# Tuning a nanobody against a DUF1330 protein

The starting design is a 117-residue nanobody that sits against a helical stretch and neighbouring strands of its target, a DUF1330 domain-containing protein from Pseudooceanicola.

Target sequence: MSQDIIERLVETHGEDGAVPSRGDWATILDMPGNEPIFILNLLAFEPQTGQASFGQYLHGVAPAIAAAGGEQVFFGPAGLSYGTGGDTRWDAAMLMKYPSPQALANMWLDPDFIEAHQSRGDGLAKSLVLVIPAEQARI

Starting nanobody: EVQLVESGGGLVQTGGSLRLSCTASGSISSFFYLGWYRQVPGTQYELVAGISSGGGTNYEDSVKGRFTISRDNAKNTLYLQMNSLKPEDTGMYYCAGISFVRLKKSWGQGTQVTVSS

Residues are numbered sequentially along each chain, not by an antibody scheme. The binder's CDR1 loop lays F32 and Y33 against the helix around target G55, while CDR2 hydrogen-bonds to target Q51 and Q56. CDR3 covers target L58 and H59 and bonds through its backbone to target Q72. All structures and binding effects here are computed predictions, not measurements.

Each variant is compared with the reference, the best design up to that point.

## 1. A96→Q

Can the A96→Q variant out-bind the starting design? No, it is predicted to fall short. Binder A96, at the base of CDR3, only grazes target H59, and with glutamine no reliable bound pose emerges. There may be too little room for the longer side chain.

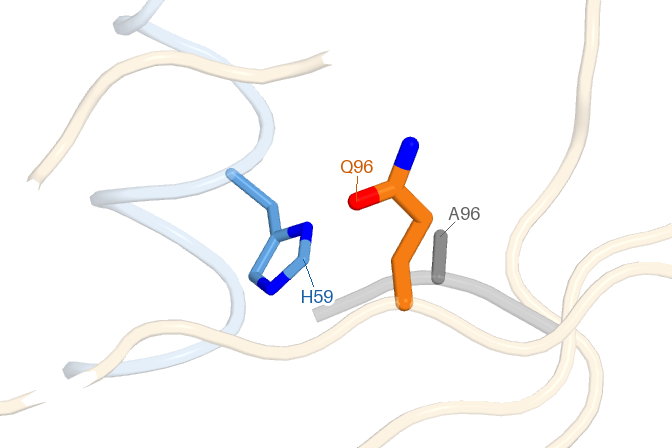
A96→Q beside target H59, with the old side chain in gray, the new one in orange and the target in blue. Here and below, any dashes link polar atoms that lie close in one sampled model; the discussion ignores those that don't recur across predictions.

## 2. S53→G

Would S53→G be a gain or a loss for binding? A predicted loss. Binder S53 in CDR2 hydrogen-bonds to target Q51, whereas the variant cannot be placed with confidence. Glycine removes the hydroxyl and loosens the backbone, and either could matter.

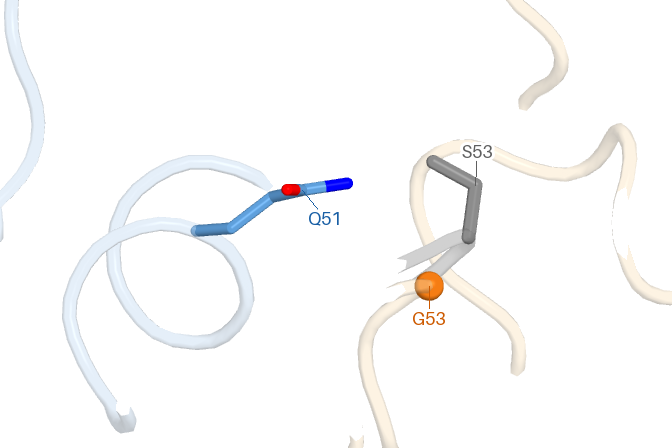
S53→G beside target Q51.

## 3. Y33→I

Following Y33→I, how does the binder compare with the reference? It is expected to bind worse. The binder's tyrosine lies against target A52, G55 and Q56, and isoleucine leaves the pose uncertain. A flat ring probably covers the helix at this glycine better than a branched chain can.

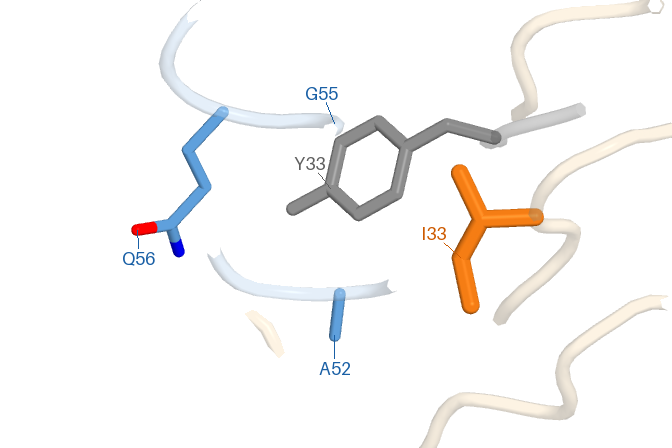
Y33→I with target A52, G55 and Q56.

## 4. Y33→W

Is the Y33→W variant a weaker or stronger partner for the target? Stronger, the prediction suggests, and it becomes the reference.

Tryptophan keeps the tyrosine's contacts, reaches target H59 and hydrogen-bonds to the backbone of target A52. Its broader ring and NH donor plausibly explain the gain. Elsewhere, binder L103 picks up target A62, and the backbone of binder S106 bonds to target H59 as binder K105 loses its hydrogen bond there.

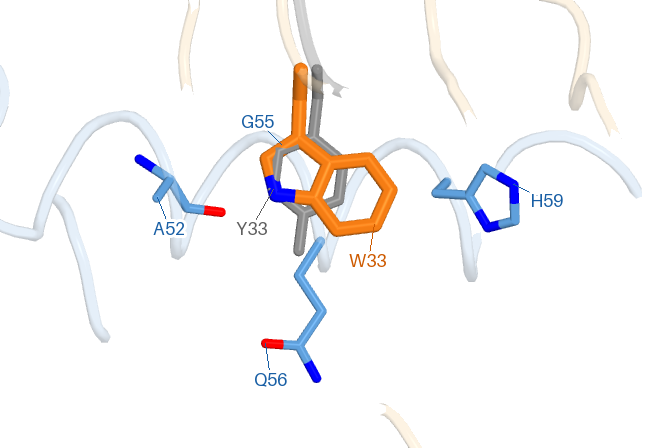
Y33→W with target A52, G55, Q56 and H59.

## 5. R102→K and L103→K

Are R102→K and L103→K together likely to harm binding? Yes, the predicted harm is large. In CDR3, binder R102 only brushes target Q72, but L103 nestles against target L58, A62, I65, Q72 and M96. The variant has no dependable pose. Putting a charge into that mostly hydrophobic patch is the likelier cause, though neither swap is tested alone.

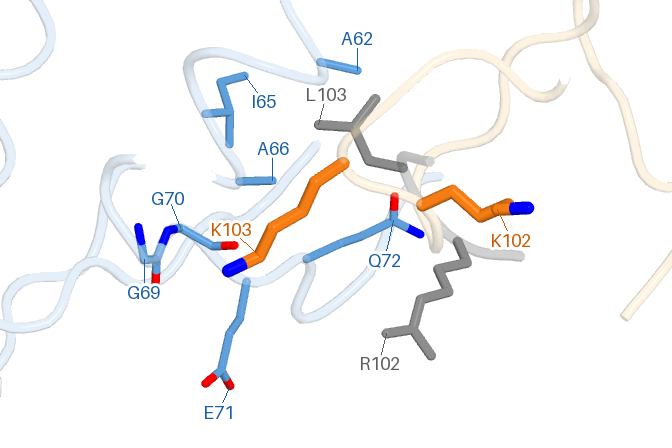
R102→K and L103→K laid onto the reference pose, near target A62, I65 and Q72.

## 6. G97→L

Which binds more tightly, the G97→L variant or the reference? Neither; they are modelled as equivalent, and the swap is not kept. Glycine and leucine at this CDR3 position both make only marginal contact with target H59. A new backbone hydrogen bond from binder F32 to target Q51 brings no evident benefit.

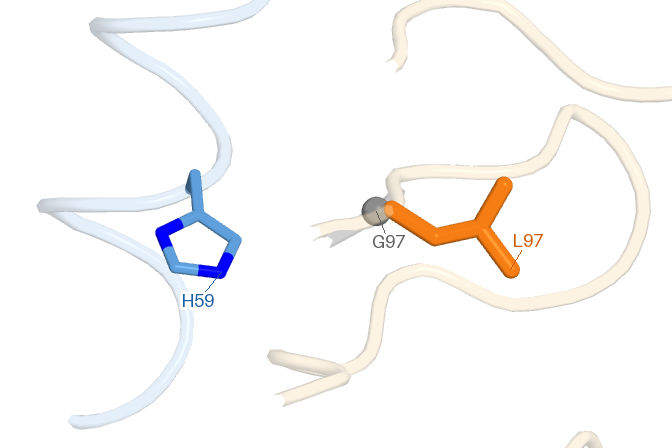
G97→L beside target H59.

## 7. G97→D

Can the G97→D variant out-bind the reference? No, it is computed to fall far short. The glycine hardly meets target H59, yet aspartate leaves no trustworthy pose. Since leucine is tolerated, size alone is an unlikely cause, and the cost may lie in partly burying a charge.

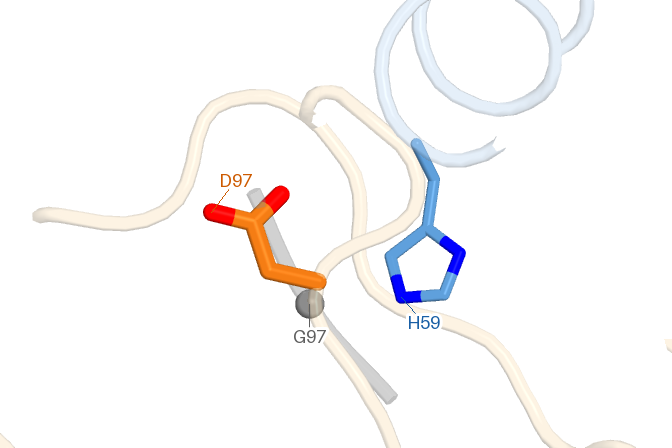
G97→D laid onto the reference pose, beside target H59.

## 8. G54→H

Would G54→H be a gain or a loss for binding? A loss, by the prediction. This CDR2 position skims target Q51 both before and after the swap, so the contacts do not explain the result.

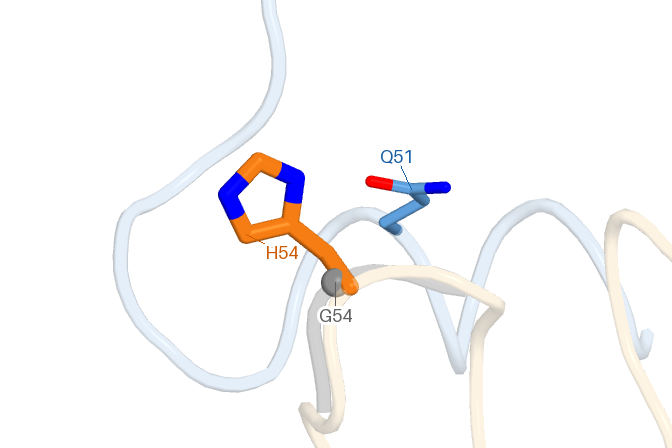
G54→H beside target Q51.

## 9. A96→Y

Following A96→Y, how does the binder compare with the reference? It is predicted to bind far worse. Binder A96 now rests against target H59, and tyrosine yields no convincing complex. As with glutamine, the result suggests a tight space suited to a small residue.

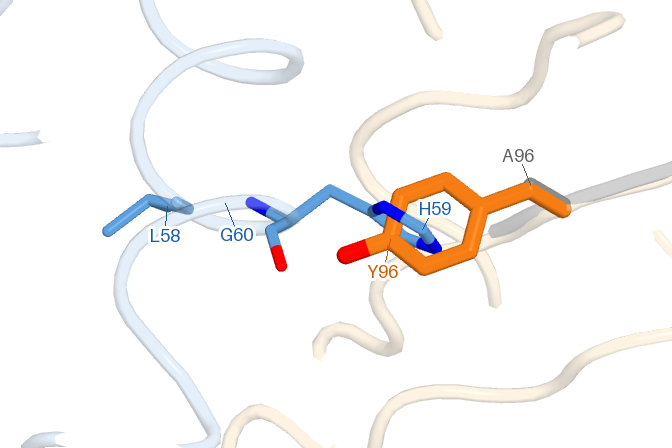
A96→Y laid onto the reference pose, with target L58, H59 and G60.

## 10. I98→V and L103→K

Is the variant with I98→V and L103→K a weaker or stronger partner? Weaker, as modelled. In CDR3, V98 keeps the isoleucine's contact with target L58 and adds H59. Binder K103, however, holds none of the leucine's contacts steadily, including the backbone bond to target Q72. Binder V101 also loses its bond to Q72, and binder K105 leaves target H59 and P63. Lysine at 103 again looks responsible, but the paired swaps prevent a firm verdict.

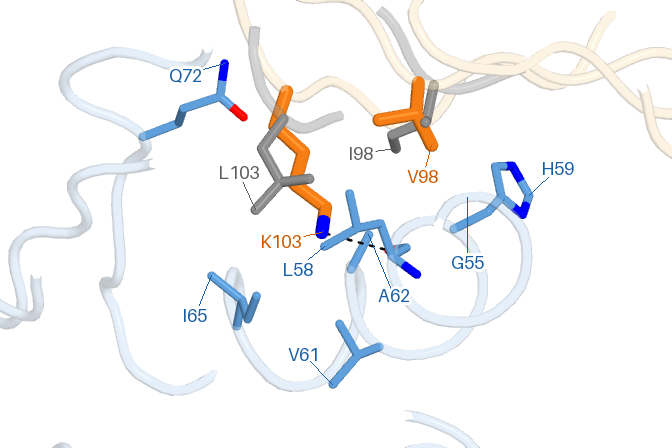
I98→V and L103→K near target L58, H59, A62, I65 and Q72.

## 11. G56→S and F100→M

Are G56→S and F100→M together likely to harm binding? No, they are predicted to help, and both enter the reference.

In CDR2, binder G56 scarcely reaches target Q48 and A52. Serine hydrogen-bonds to the backbones of both and sits against target Q51 and A52. In CDR3, M100 keeps the backbone bond to target Q72 but gives up the phenylalanine's contacts with target F75, G76 and P77. Binder F32, S52 and L103 also lose their packing against target F45, A52 and A62, respectively. The serine's new bonds may outweigh these losses, though neither swap is isolated.

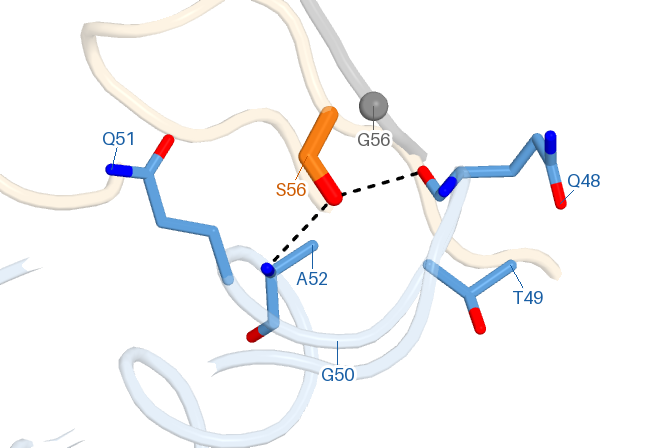
G56→S with target Q48, T49, G50, Q51 and A52.

## 12. F32→T

Which binds more tightly, the F32→T variant or the reference? The reference is expected to. Binder F32 in CDR1 spans target Q51, F54, G55, L58 and F75, of which threonine retains only F75. Backbone bonds from binder G54 to target Q51 and from binder S106 to target H59 also disappear. Threonine seems too small and polar to fill this space between helix and strand.

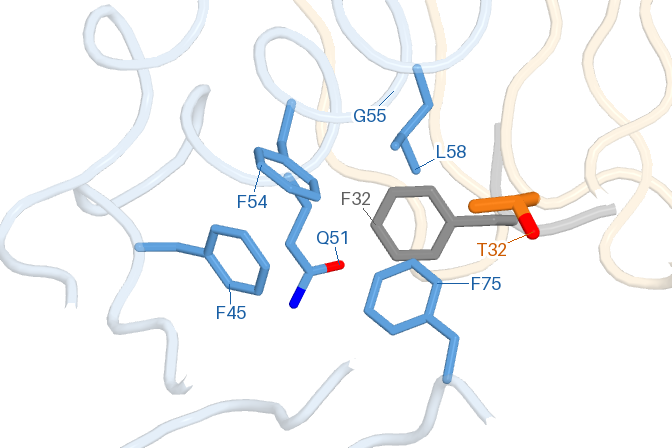
F32→T with target F45, Q51, F54, G55, L58 and F75.

## 13. K105→E

Can the K105→E variant out-bind the reference? Yes, by a wide predicted margin, and it becomes the new reference.

Lysine and glutamate at this CDR3 position both lie against target H59 and P63. Nearby, binder I98 gains contact with target G55, and binder L103 with target I65. A negative charge may suit the neighbouring histidine better and let the loop settle, but these modest contact changes do not fully explain so large a gain.

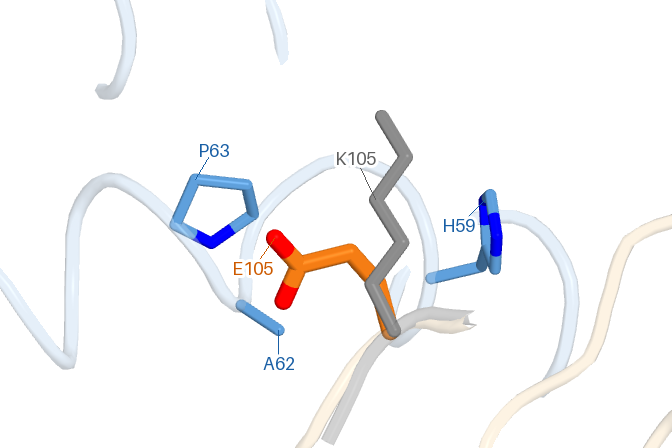
K105→E with target H59, A62 and P63.

## 14. G97→P

Would G97→P be a gain or a loss for binding? A large computed loss. Binder G97 has little contact with target H59 to lose, yet the variant finds no reliable pose. Proline restricts the backbone and removes its NH, which could distort the base of CDR3.

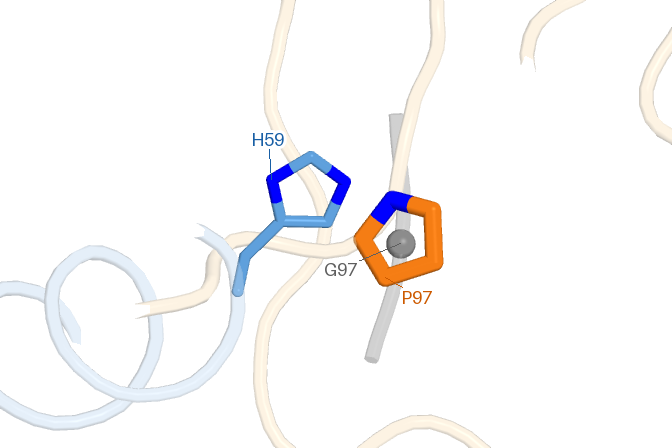
G97→P laid onto the reference pose, beside target H59.

## 15. V101→I

Following V101→I, how does the binder compare with the reference? It is predicted to bind comparably, so valine stays. Either residue at this CDR3 position bonds to target Q72 through its backbone, which probably makes the extra carbon unimportant. Binder M100 gains contact with target F75, without clear effect.

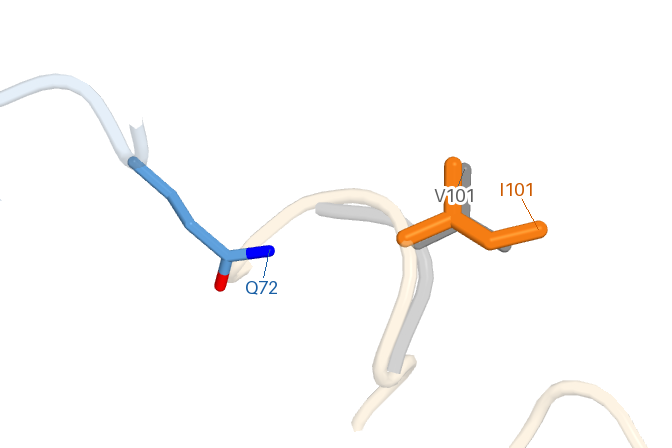
V101→I beside target Q72.

## 16. E105→W

Is the E105→W variant a weaker or stronger partner? Much weaker, according to the prediction. Binder E105 fits against target H59 and P63, while tryptophan leaves the placement unresolved. The rigid ring may crowd a site that accommodates flexible lysine or glutamate, and it also removes the apparently helpful negative charge.

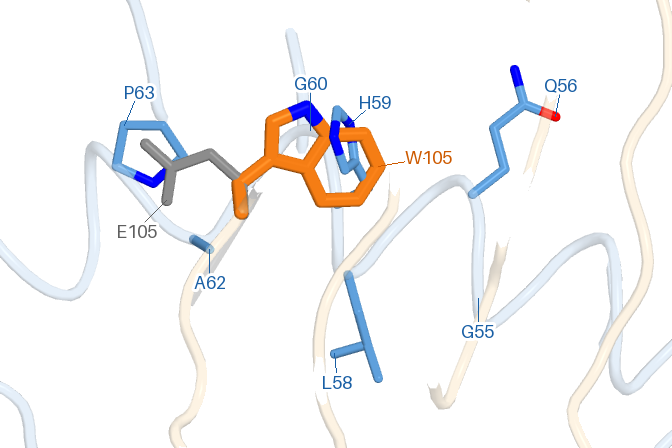
E105→W laid onto the reference pose, near target residues including H59, A62 and P63.

## 17. W33→L

Is W33→L likely to harm binding? Yes, the expected harm is severe. Binder W33 covers target A52, G55, Q56 and H59 and bonds to the A52 backbone. Leucine offers neither a ring nor a side-chain donor, and no credible pose is found. Together with isoleucine, it points to a need for an aromatic face here.

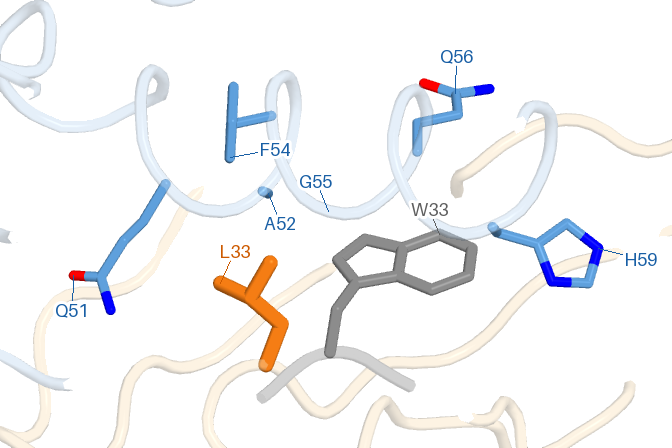
W33→L near target A52, G55, Q56 and H59.

## The resulting design

The best design overall is variant 13, which carries Y33→W, G56→S, F100→M and K105→E. It is predicted to bind far better than the start, with a confidently modelled interface.

Final nanobody: EVQLVESGGGLVQTGGSLRLSCTASGSISSFFWLGWYRQVPGTQYELVAGISSGGSTNYEDSVKGRFTISRDNAKNTLYLQMNSLKPEDTGMYYCAGISMVRLKESWGQGTQVTVSS

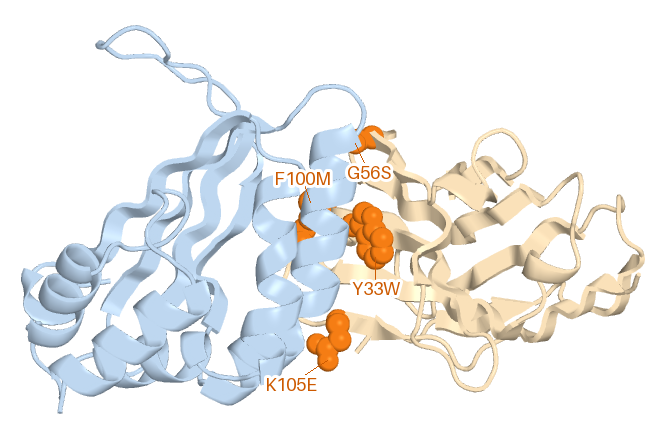
The final complex, with the target in pale blue, the binder in pale orange and the changed side chains as orange spheres.

## What does this target want from a binder?

The predictions favor aromatic side chains in CDR1: phenylalanine at binder position 32, between the target's helix and F75, and tryptophan at 33, over target G55. In CDR2 they favor small polar residues near target Q48 to A52, including serine at 53 and probably at 56, whose gain comes jointly with binder M100.

In CDR3, the favored design holds target Q72 through the backbones of binder residues 100, 101 and 103, and sets hydrophobic I98 and L103 against target L58. Beside target H59, the predictions prefer a small alanine at binder position 96 and, strongly, glutamate at 105.

They argue against replacing the binder's CDR1 rings with smaller non-aromatic chains, enlarging 96, or placing glycine at 53, histidine at 54, aspartate or proline at 97, tryptophan at 105 and, most likely, lysine at 103.